Designing a minibinder for the N-terminal domain of DjlA

A histidine stood out at the rim of the binding site, a polar ring beside a broad stretch of hydrophobic helical surface. It belonged to the target, a protein from an unclassified Oleiphilus containing a co-chaperone DjlA N-terminal domain. The binder was a 66-residue miniprotein with two helices. All structures and binding effects described here were computed, not measured in a laboratory.

Target sequence: MINALKNWFDELGGSKSTVTDQATANIDLCCFSLMVITASVDSVFDPSERQTIEQLGRDLFDLDNETIAEILKDAKTQAGDSTSLYEFTSLIHEHMSENEKFKLVEGLWKIAFADGQVDKYEEHIIRRVAELIYLDHARFTEARYLAETQSQ

Starting binder: PKLSKEERIKKAIKIFRENREFLIEFAERVKEELKEDEEEVKKIMKAVQFLMSIIPKLLIRKLLKN

Predicted structure:
């Protein structure tokens, strides 16, 4: 699993013309791996949640059972490796434009509104991201409004 | 008119992939801008990795909770 993330980041650093099809296949692996690592770090999930994650890996990410099991096995060893946010926030602020910050937060709101309602935990996550990247409150609120309107 | 639960889930997954692609494009641009400063590239890639970890949290929550 760590090798899959490493390969994916290495492919990001490759040439612009390299291996779009290979990058697409590796994106699904990386997304599933990130989902598992994130779920393992932030909260404990019970056996029924684990079964759901396994089915998602098969059905939505087209991963085989062996790959899924390997990712789940390795996720617990990686779960404590959250990066410190303070060192990175100034770099994000320096390099991410206001329009990019707005689009990121709008995209997070769109995911949160996908079923029509946003709970307080989801709102907290999105607010923390907006604060970390220095998106002002007016833009945060505007992004929420646009995503909510589009979902309904 | 309201979308079905299955259509809402498919939409959420599509939006997830679009957000991920956006962060990949951002990371590639900044990596090109900073390519001679490997220490700064490593720092920004870790920040992007953290931002990318948030996107699956929201998606998993929608898929597990309905």
């Amino acid at each position: 699993m760590i090798n899959a993330l490493k390969n994916w980041f290495d492919e990001l650093g490759g040439s612009k013309s390299t291996v779009t099809d290979q990058a697409t296949a590796n994106i699904d692996l990386c997304c599933f791996s990130l989902m598992v690592i994130t779920a393992s770090v932030d909260s404990v999930f019970d056996p029924s949640e684990r079964q759901t994650i396994e089915q998602l890996g098969r059905d939505l990410f087209d991963l085989d059972n062996e790959t899924i099991a390997e990712i789940l096995k390795d996720a617990k060893t990686q779960a404590g490796d959250s990066t410190s946010l303070y060192e990175f926030t100034s770099l994000i602020h320096e390099h991410m434009s206001e329009n990019e910050k707005f689009k990121l937060v709008e995209g997070l709101w769109k995911i949160a509104f996908a079923d029509g309602q946003v709970d307080k935990y989801e709102e907290h996550i999105i607010r923390r991201v907006a604060e970390l990247i220095y998106l002002d409150h007016a833009r945060f609120t505007e992004a929420r409004y646009l995503a909510e309107t589009q979902s309904q | 008119p309201k979308l079905s639960k299955e259509e809402r889930i498919k939409k959420a997954i599509k939006i997830f992939r679009e957000n991920r692609e956006f962060l990949i494009e951002f990371a590639e641009r900044v990596k090109e801008e900073l390519k001679e400063d490997e220490e700064e590239v490593k720092k920004i890639m870790k920040a992007v990795q953290f931002l990318m970890s948030i996107i699956p949290k929201l998606l998993i929550r929608k898929l597990l909770k309905n």

Each variant was compared with the reference, meaning the best design up to that point. Replacements came in pairs, so neither member could be credited or blamed alone. Residues belong to the binder unless assigned to the target.

1. The first variant had arginine in place of Ile44 and glycine in place of Met52, both in helix 2. Ile44 had rested on target Leu91, and Met52 on target Trp8 and Leu34. Following these replacements, the complex showed impaired predicted binding. No reliable pose emerged. A charge beside leucine and a helix-loosening glycine were both plausible causes.

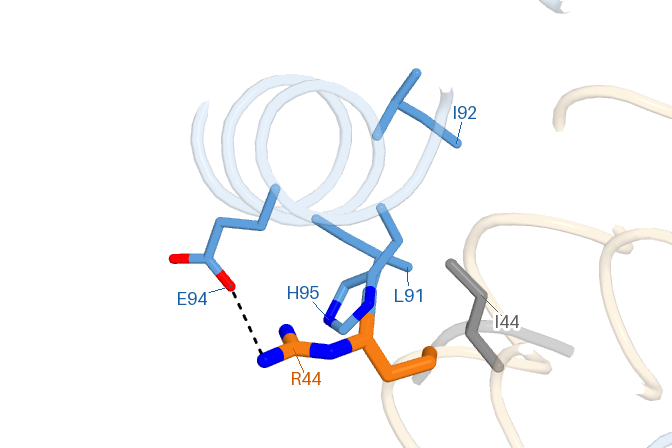
Arginine (orange) in place of Ile44 (gray), with target Leu91, Ile92, Glu94 and His95 (blue). Each close-up shows one of several predicted models, with close polar atoms joined by dashes; only those that persist from model to model count as bonds in the text.

2. Next came lysine in place of Arg29 and tryptophan in place of Glu40. Arg29, in helix 1, had formed a salt bridge with target Glu100 and a hydrogen bond to the backbone of target His95; Glu40 had only grazed target Leu91. The pair seemed unfavorable to predicted binding, and the binder's position was uncertain. Lysine kept the charge but perhaps could not bridge both partners as arginine's broad guanidinium group had.

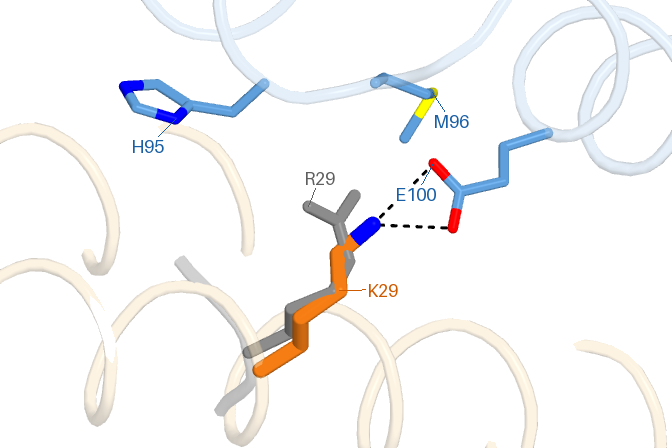
Lysine in place of Arg29, with target His95, Met96 and Glu100.

3. This variant carried tyrosine in place of Asn19 and phenylalanine in place of Ile44. Asn19, in helix 1, had lain against target Gly107 and hydrogen-bonded to its backbone, while Ile44 had touched target Leu91. Applied to the reference, the pair was roughly neutral for predicted binding. Tyr19 gave up the hydrogen bond and packed on target Leu104 and Leu108, but Phe44 scarcely reached target Leu91. Gains and losses may have cancelled.

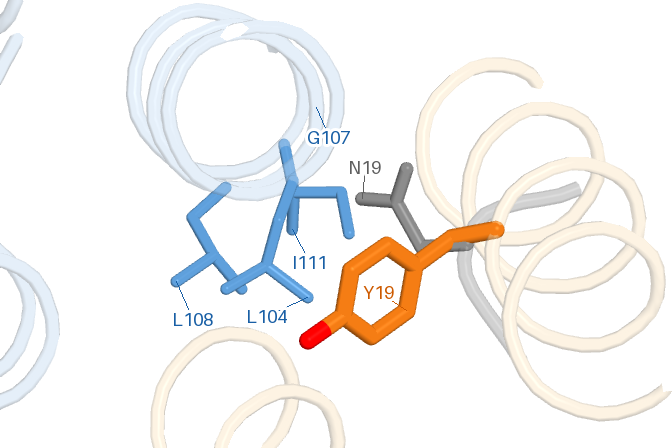
Tyrosine in place of Asn19, with target Leu104, Gly107, Leu108 and Ile111.

4. Leucine was put in place of Phe26, and serine in place of Glu40. The ring of Phe26, in helix 1, had covered target Ile92, His95 and Met96; Glu40 had made little contact. This binder was expected to bind less avidly than the reference. It could not be placed with confidence, but leucine may have been too small to cover the same patch.

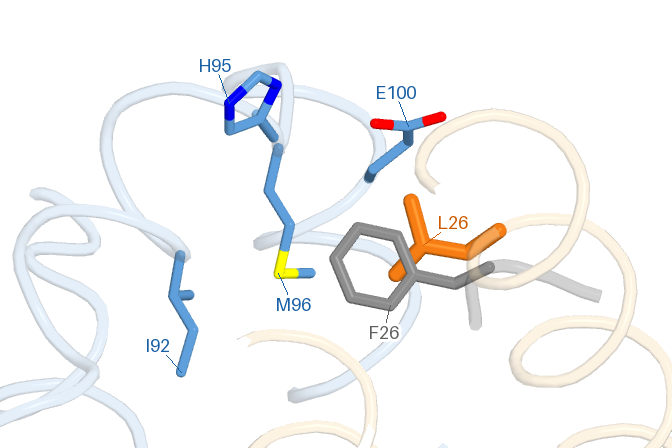
Leucine in place of Phe26, with target Ile92, His95, Met96 and Glu100.

5. Here methionine stood in place of Phe26, and arginine in place of Lys43. The phenylalanine had packed around target His95, and the lysine along target Glu87 and Leu91. For this variant, binding was expected to be weaker than the reference's. Again the pose was unresolved. Together with variant 4, this suggested that position 26 needed a flat ring as well as hydrophobicity.

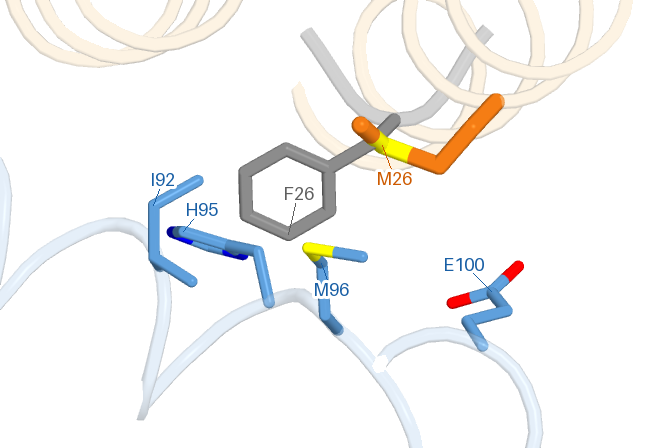
Methionine in place of Phe26, with target Ile92, His95, Met96 and Glu100.

6. Histidine went in place of both Asn19, which had hydrogen-bonded to target Gly107, and Val30, which had leaned on target His95. With both histidines present, predicted binding was weaker than for the reference. The model settled on no dependable arrangement. Partly burying polar rings without suitable hydrogen-bond partners could have been costly at either position.

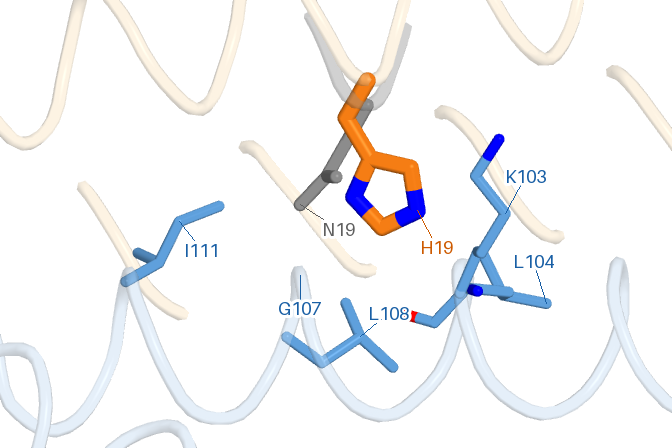
Histidine in place of Asn19, with target Lys103, Leu104, Gly107, Leu108 and Ile111.

7. This variant had leucine in place of Lys11 and alanine in place of Phe50. Lys11 had brushed target Gln150 and Ser151, whereas Phe50, in helix 2, had packed on target Leu85 and Leu132. Following these replacements, predicted binding was essentially unchanged. The pose was doubtful, however, so contacts could not explain the result, and it was poor evidence that the ring was dispensable.

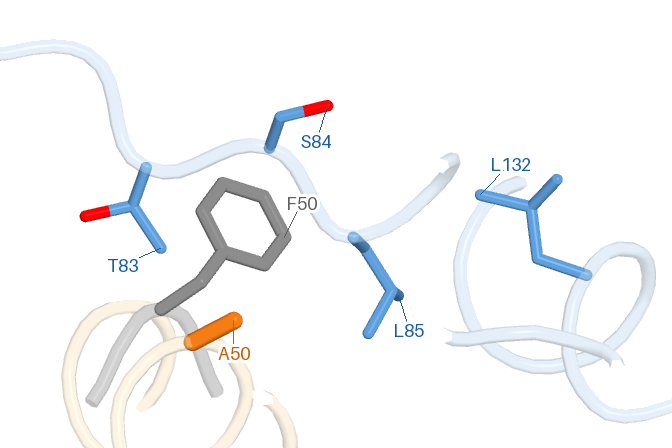
Alanine in place of Phe50, with target Thr83, Ser84, Leu85 and Leu132.

8. Leucine was tried in place of Asn19, with tyrosine in place of Ala27. The asparagine had bonded to the backbone of target Gly107; the alanine had no lasting contact. The pair seemed highly favorable to predicted binding, and this variant became the reference. Leu19 packed on target Gly107 and Leu108, and Ile55 also reached target Leu108, although Ile54 left it. Tyr27 made no consistent contact. Because glycine has no side chain, it leaves a hollow among its hydrophobic neighbors, which leucine probably filled well. An indirect contribution from Tyr27 remained possible.

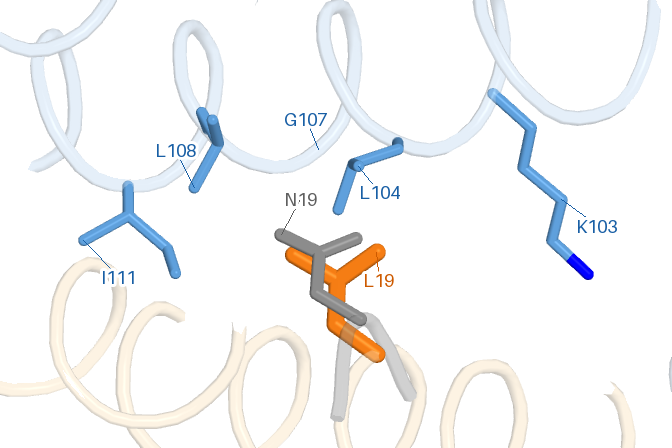
Leucine in place of Asn19, with target Lys103, Leu104, Gly107, Leu108 and Ile111.

9. The next replacements were histidine in place of Ala12, which had skimmed target Ile111 and Ala114, and valine in place of Leu63, which had packed on target Leu56. Applied to the reference, they disfavored predicted binding. His12 rested on target Ala114 and Val63 still met target Leu56, so the contacts gave no clear explanation. Crowding by histidine or valine's lower helix propensity might have mattered.

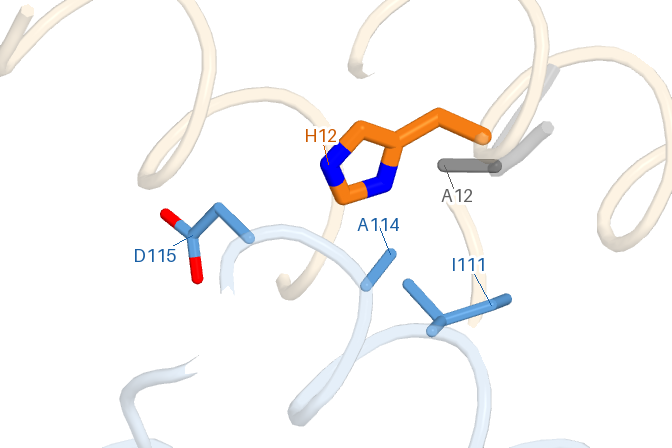
Histidine in place of Ala12, with target Ile111, Ala114 and Asp115.

10. Tyrosine went in place of Arg29, and valine in place of Met52. Arg29 had linked target His95 and Glu100, while Met52 by then only lightly touched target Ile27 and Cys31. This binder was expected to bind less avidly than the reference. Neither new side chain held a contact. Lys57 gained a salt bridge with target Asp42, but this apparently did not offset the loss of Arg29's polar links or methionine's reach.

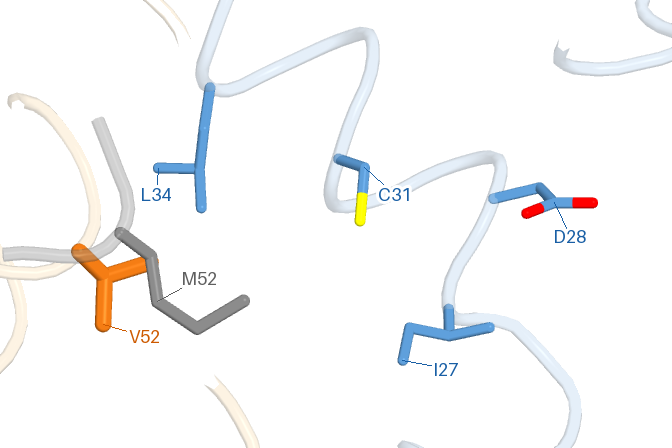
Valine in place of Met52, with target Ile27, Asp28, Cys31 and Leu34.

11. This variant carried valine in place of Phe22 and leucine in place of Glu33, both in helix 1. Phe22 had lain along target Glu100 and Lys103, and Glu33 had just reached target His95. Binding was expected to be on par with the reference's. Val22 kept the same neighbors, and Leu33 remained marginal. Resting against flexible, charged side chains probably did not require a ring.

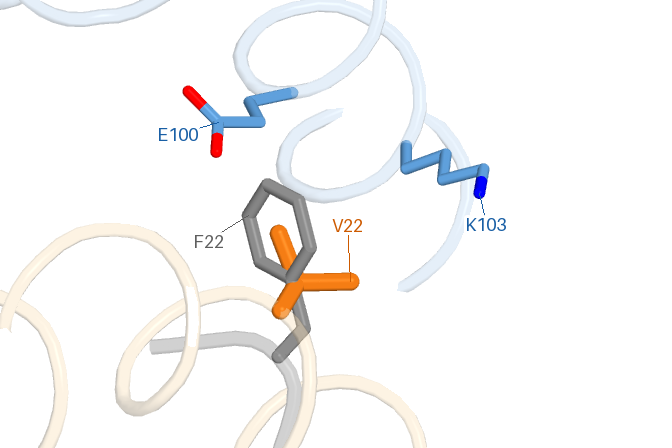
Valine in place of Phe22, with target Glu100 and Lys103 and the old binder laid onto the new pose.

12. Tyrosine stood in place of Arg8, and alanine in place of Leu34. Arg8 had packed on the target loop at Ala114 and Asp115, and Leu34 on target His95. With these replacements, predicted binding was about the same as for the reference. Tyr8 covered the same loop residues; Ala34 lost contact, while Glu40 gained a hydrogen bond to target His95. Both positions appeared to be tolerant edges of the interface.

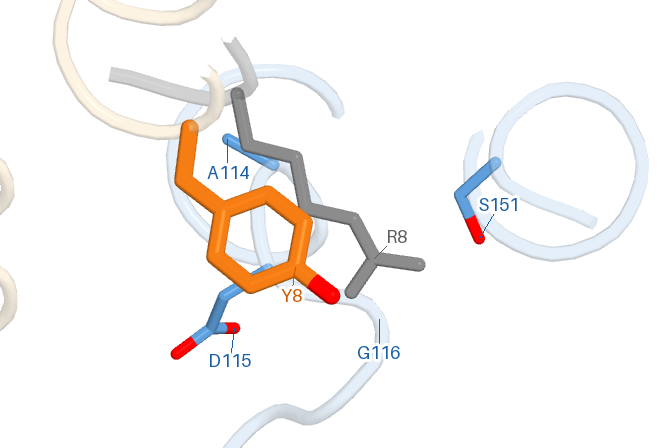
Tyrosine in place of Arg8, with target Ala114, Asp115, Gly116 and Ser151.

13. Lysine was put in place of Leu19, and leucine in place of Gln49. Leu19 had sat on target Gly107 and Leu108, whereas Gln49 had no persistent partner. Following these replacements, the complex showed severely impaired predicted binding. No trustworthy pose was found. The likeliest cause was a charge forced into the hydrophobic hollow near target Lys103, although Leu49 may have contributed.

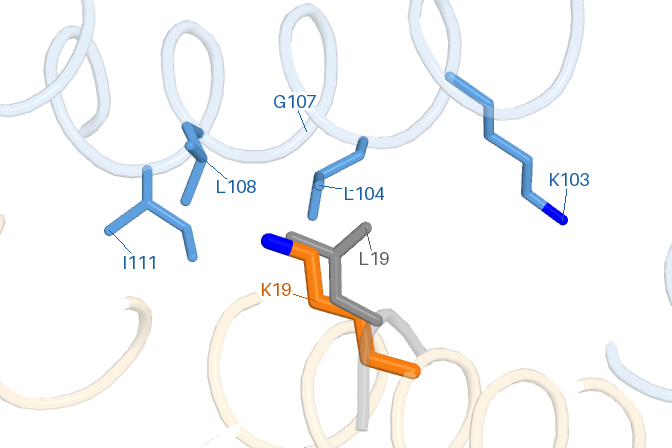
Lysine in place of Leu19, laid onto the earlier design's pose, with target Lys103, Leu104, Gly107, Leu108 and Ile111.

14. This variant had lysine in place of Arg8 and leucine in place of Pro56. Arg8 had touched target Ala114 and Asp115, and Pro56, within helix 2, target Met35. The pair seemed favorable to predicted binding and was carried forward. Lys8 stayed on target Asp115, while Leu56 kept target Met35 and extended to target Phe61. Elsewhere, Asn66 gained a hydrogen bond to target Asp115. Leucine plausibly helped by covering more hydrophobic surface and restoring the helical hydrogen bond that proline cannot donate.

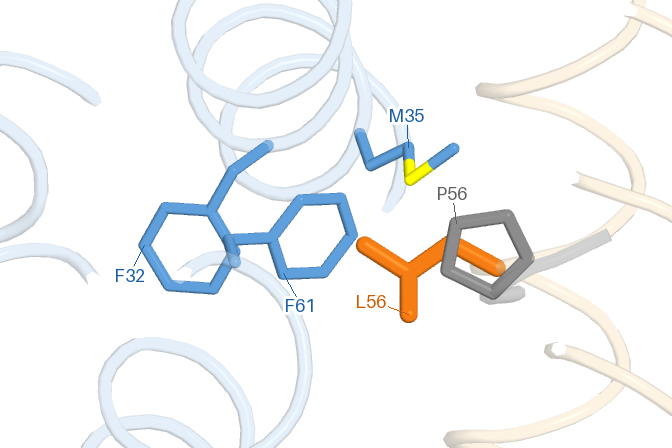
Leucine in place of Pro56, with target Phe32, Met35 and Phe61.

15. Alanine went in place of Gln49, and isoleucine in place of Leu64, both in helix 2. Gln49 had come to rest on target Cys30 and Leu34, and Leu64 on target Glu49. Applied to the reference, the pair favored predicted binding, making this variant the new reference. Ala49 touched only target Cys30, while Ile64 added target Phe45 and Thr52. Lys46, Met52 and Ser53 gained contacts with target Phe9, Ile27 and Cys31, respectively. The smaller alanine may have let the helix settle closer, and isoleucine may have fitted its end better.

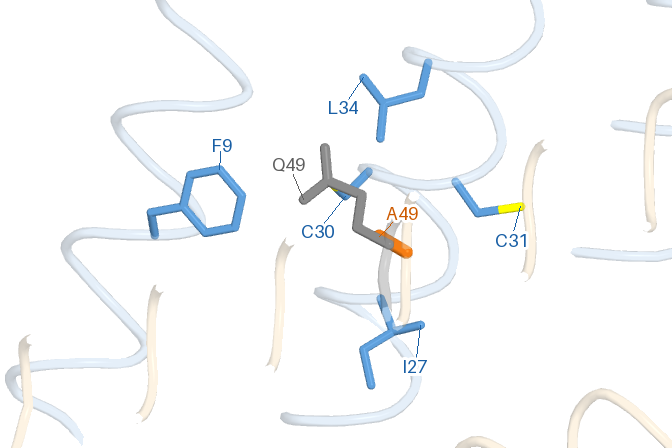
Alanine in place of Gln49, with target Phe9, Ile27, Cys30, Cys31 and Leu34.

16. Isoleucine was tried in place of Phe22, with arginine in place of Met45. Phe22 had packed on target Glu100, Lys103 and Leu104, and Met45 on target Leu12 and Ile27. This binder was expected to bind about as avidly as the reference. Ile22 retained only target Lys103, and Arg45 only target Ile27. Leu23 and Phe26 picked up target Leu104 and Glu100, respectively, so neighboring residues may have compensated.

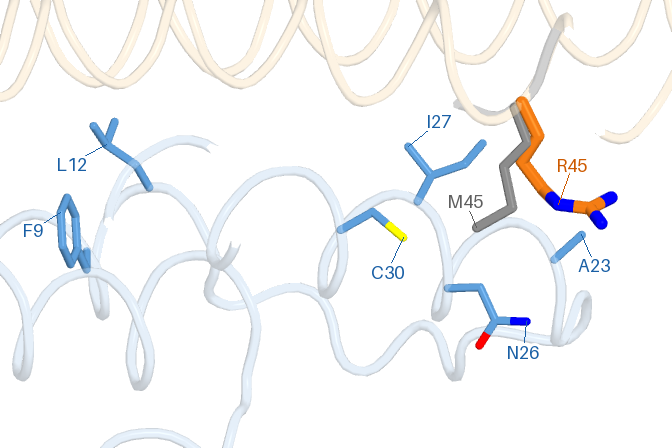
Arginine in place of Met45, with target Phe9, Leu12, Ala23, Asn26, Ile27 and Cys30.

17. This variant carried lysine in place of Ile15 and alanine in place of Lys62. Ile15 had packed on target Lys110 and Ile111. Lys62, near the end of helix 2, had formed salt bridges with target Asp115 and Glu122 and hydrogen bonds to the backbone of target Ala112 and Gln117. Binding was expected to be weaker than the reference's. Lys15 kept the same neighbors, but Ala62 hardly reached the target. Losing that polar network was the probable cause, perhaps compounded by repulsion between Lys15 and target Lys110.

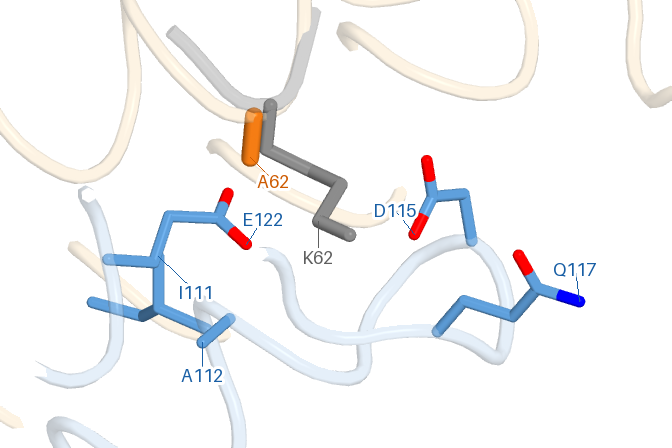
Alanine in place of Lys62, with target Ile111, Ala112, Asp115, Gln117 and Glu122.

Variant 15 was the best design overall, combining Lys8, Leu19, Tyr27, Ala49, Leu56 and Ile64. Its predicted binding was far better than the starting binder's, and its interface was modelled with confidence. In that model, Tyr27 packed on target Ile27.

Final binder: PKLSKEEKIKKAIKIFRELREFLIEFYERVKEELKEDEEEVKKIMKAVAFLMSIILKLLIRKLIKN

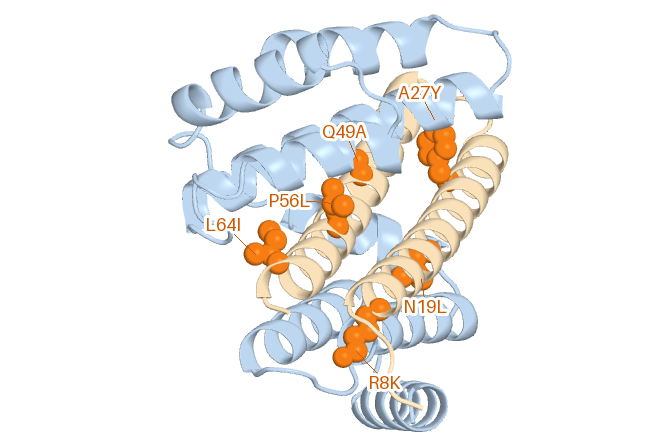
The final complex, with the target in pale blue, the binder in pale orange and the side chains differing from the start as orange spheres.

For this target, the predictions favored a hydrophobic center held by charged anchors. The center was best served by leucine at 19 over target Gly107, phenylalanine at 26 against target Ile92, His95 and Met96, and leucine at 56 against target Met35 and Phe61. The favored design also had a small residue at 49, methionine at 52 and isoleucine at 64. The anchors were Arg29, reaching target Glu100 and the backbone of target His95, and Lys62, reaching target Asp115 and Glu122. Lys57 and Arg61 added salt bridges to target Asp42 and Asp119 but were never varied. Positions 8 and 22 appeared tolerant. With the caution that every replacement had a partner, the predictions argued against lysine or histidine at 19, losing the ring at 26, shortening 52, keeping proline at 56, and replacing Arg29 or Lys62.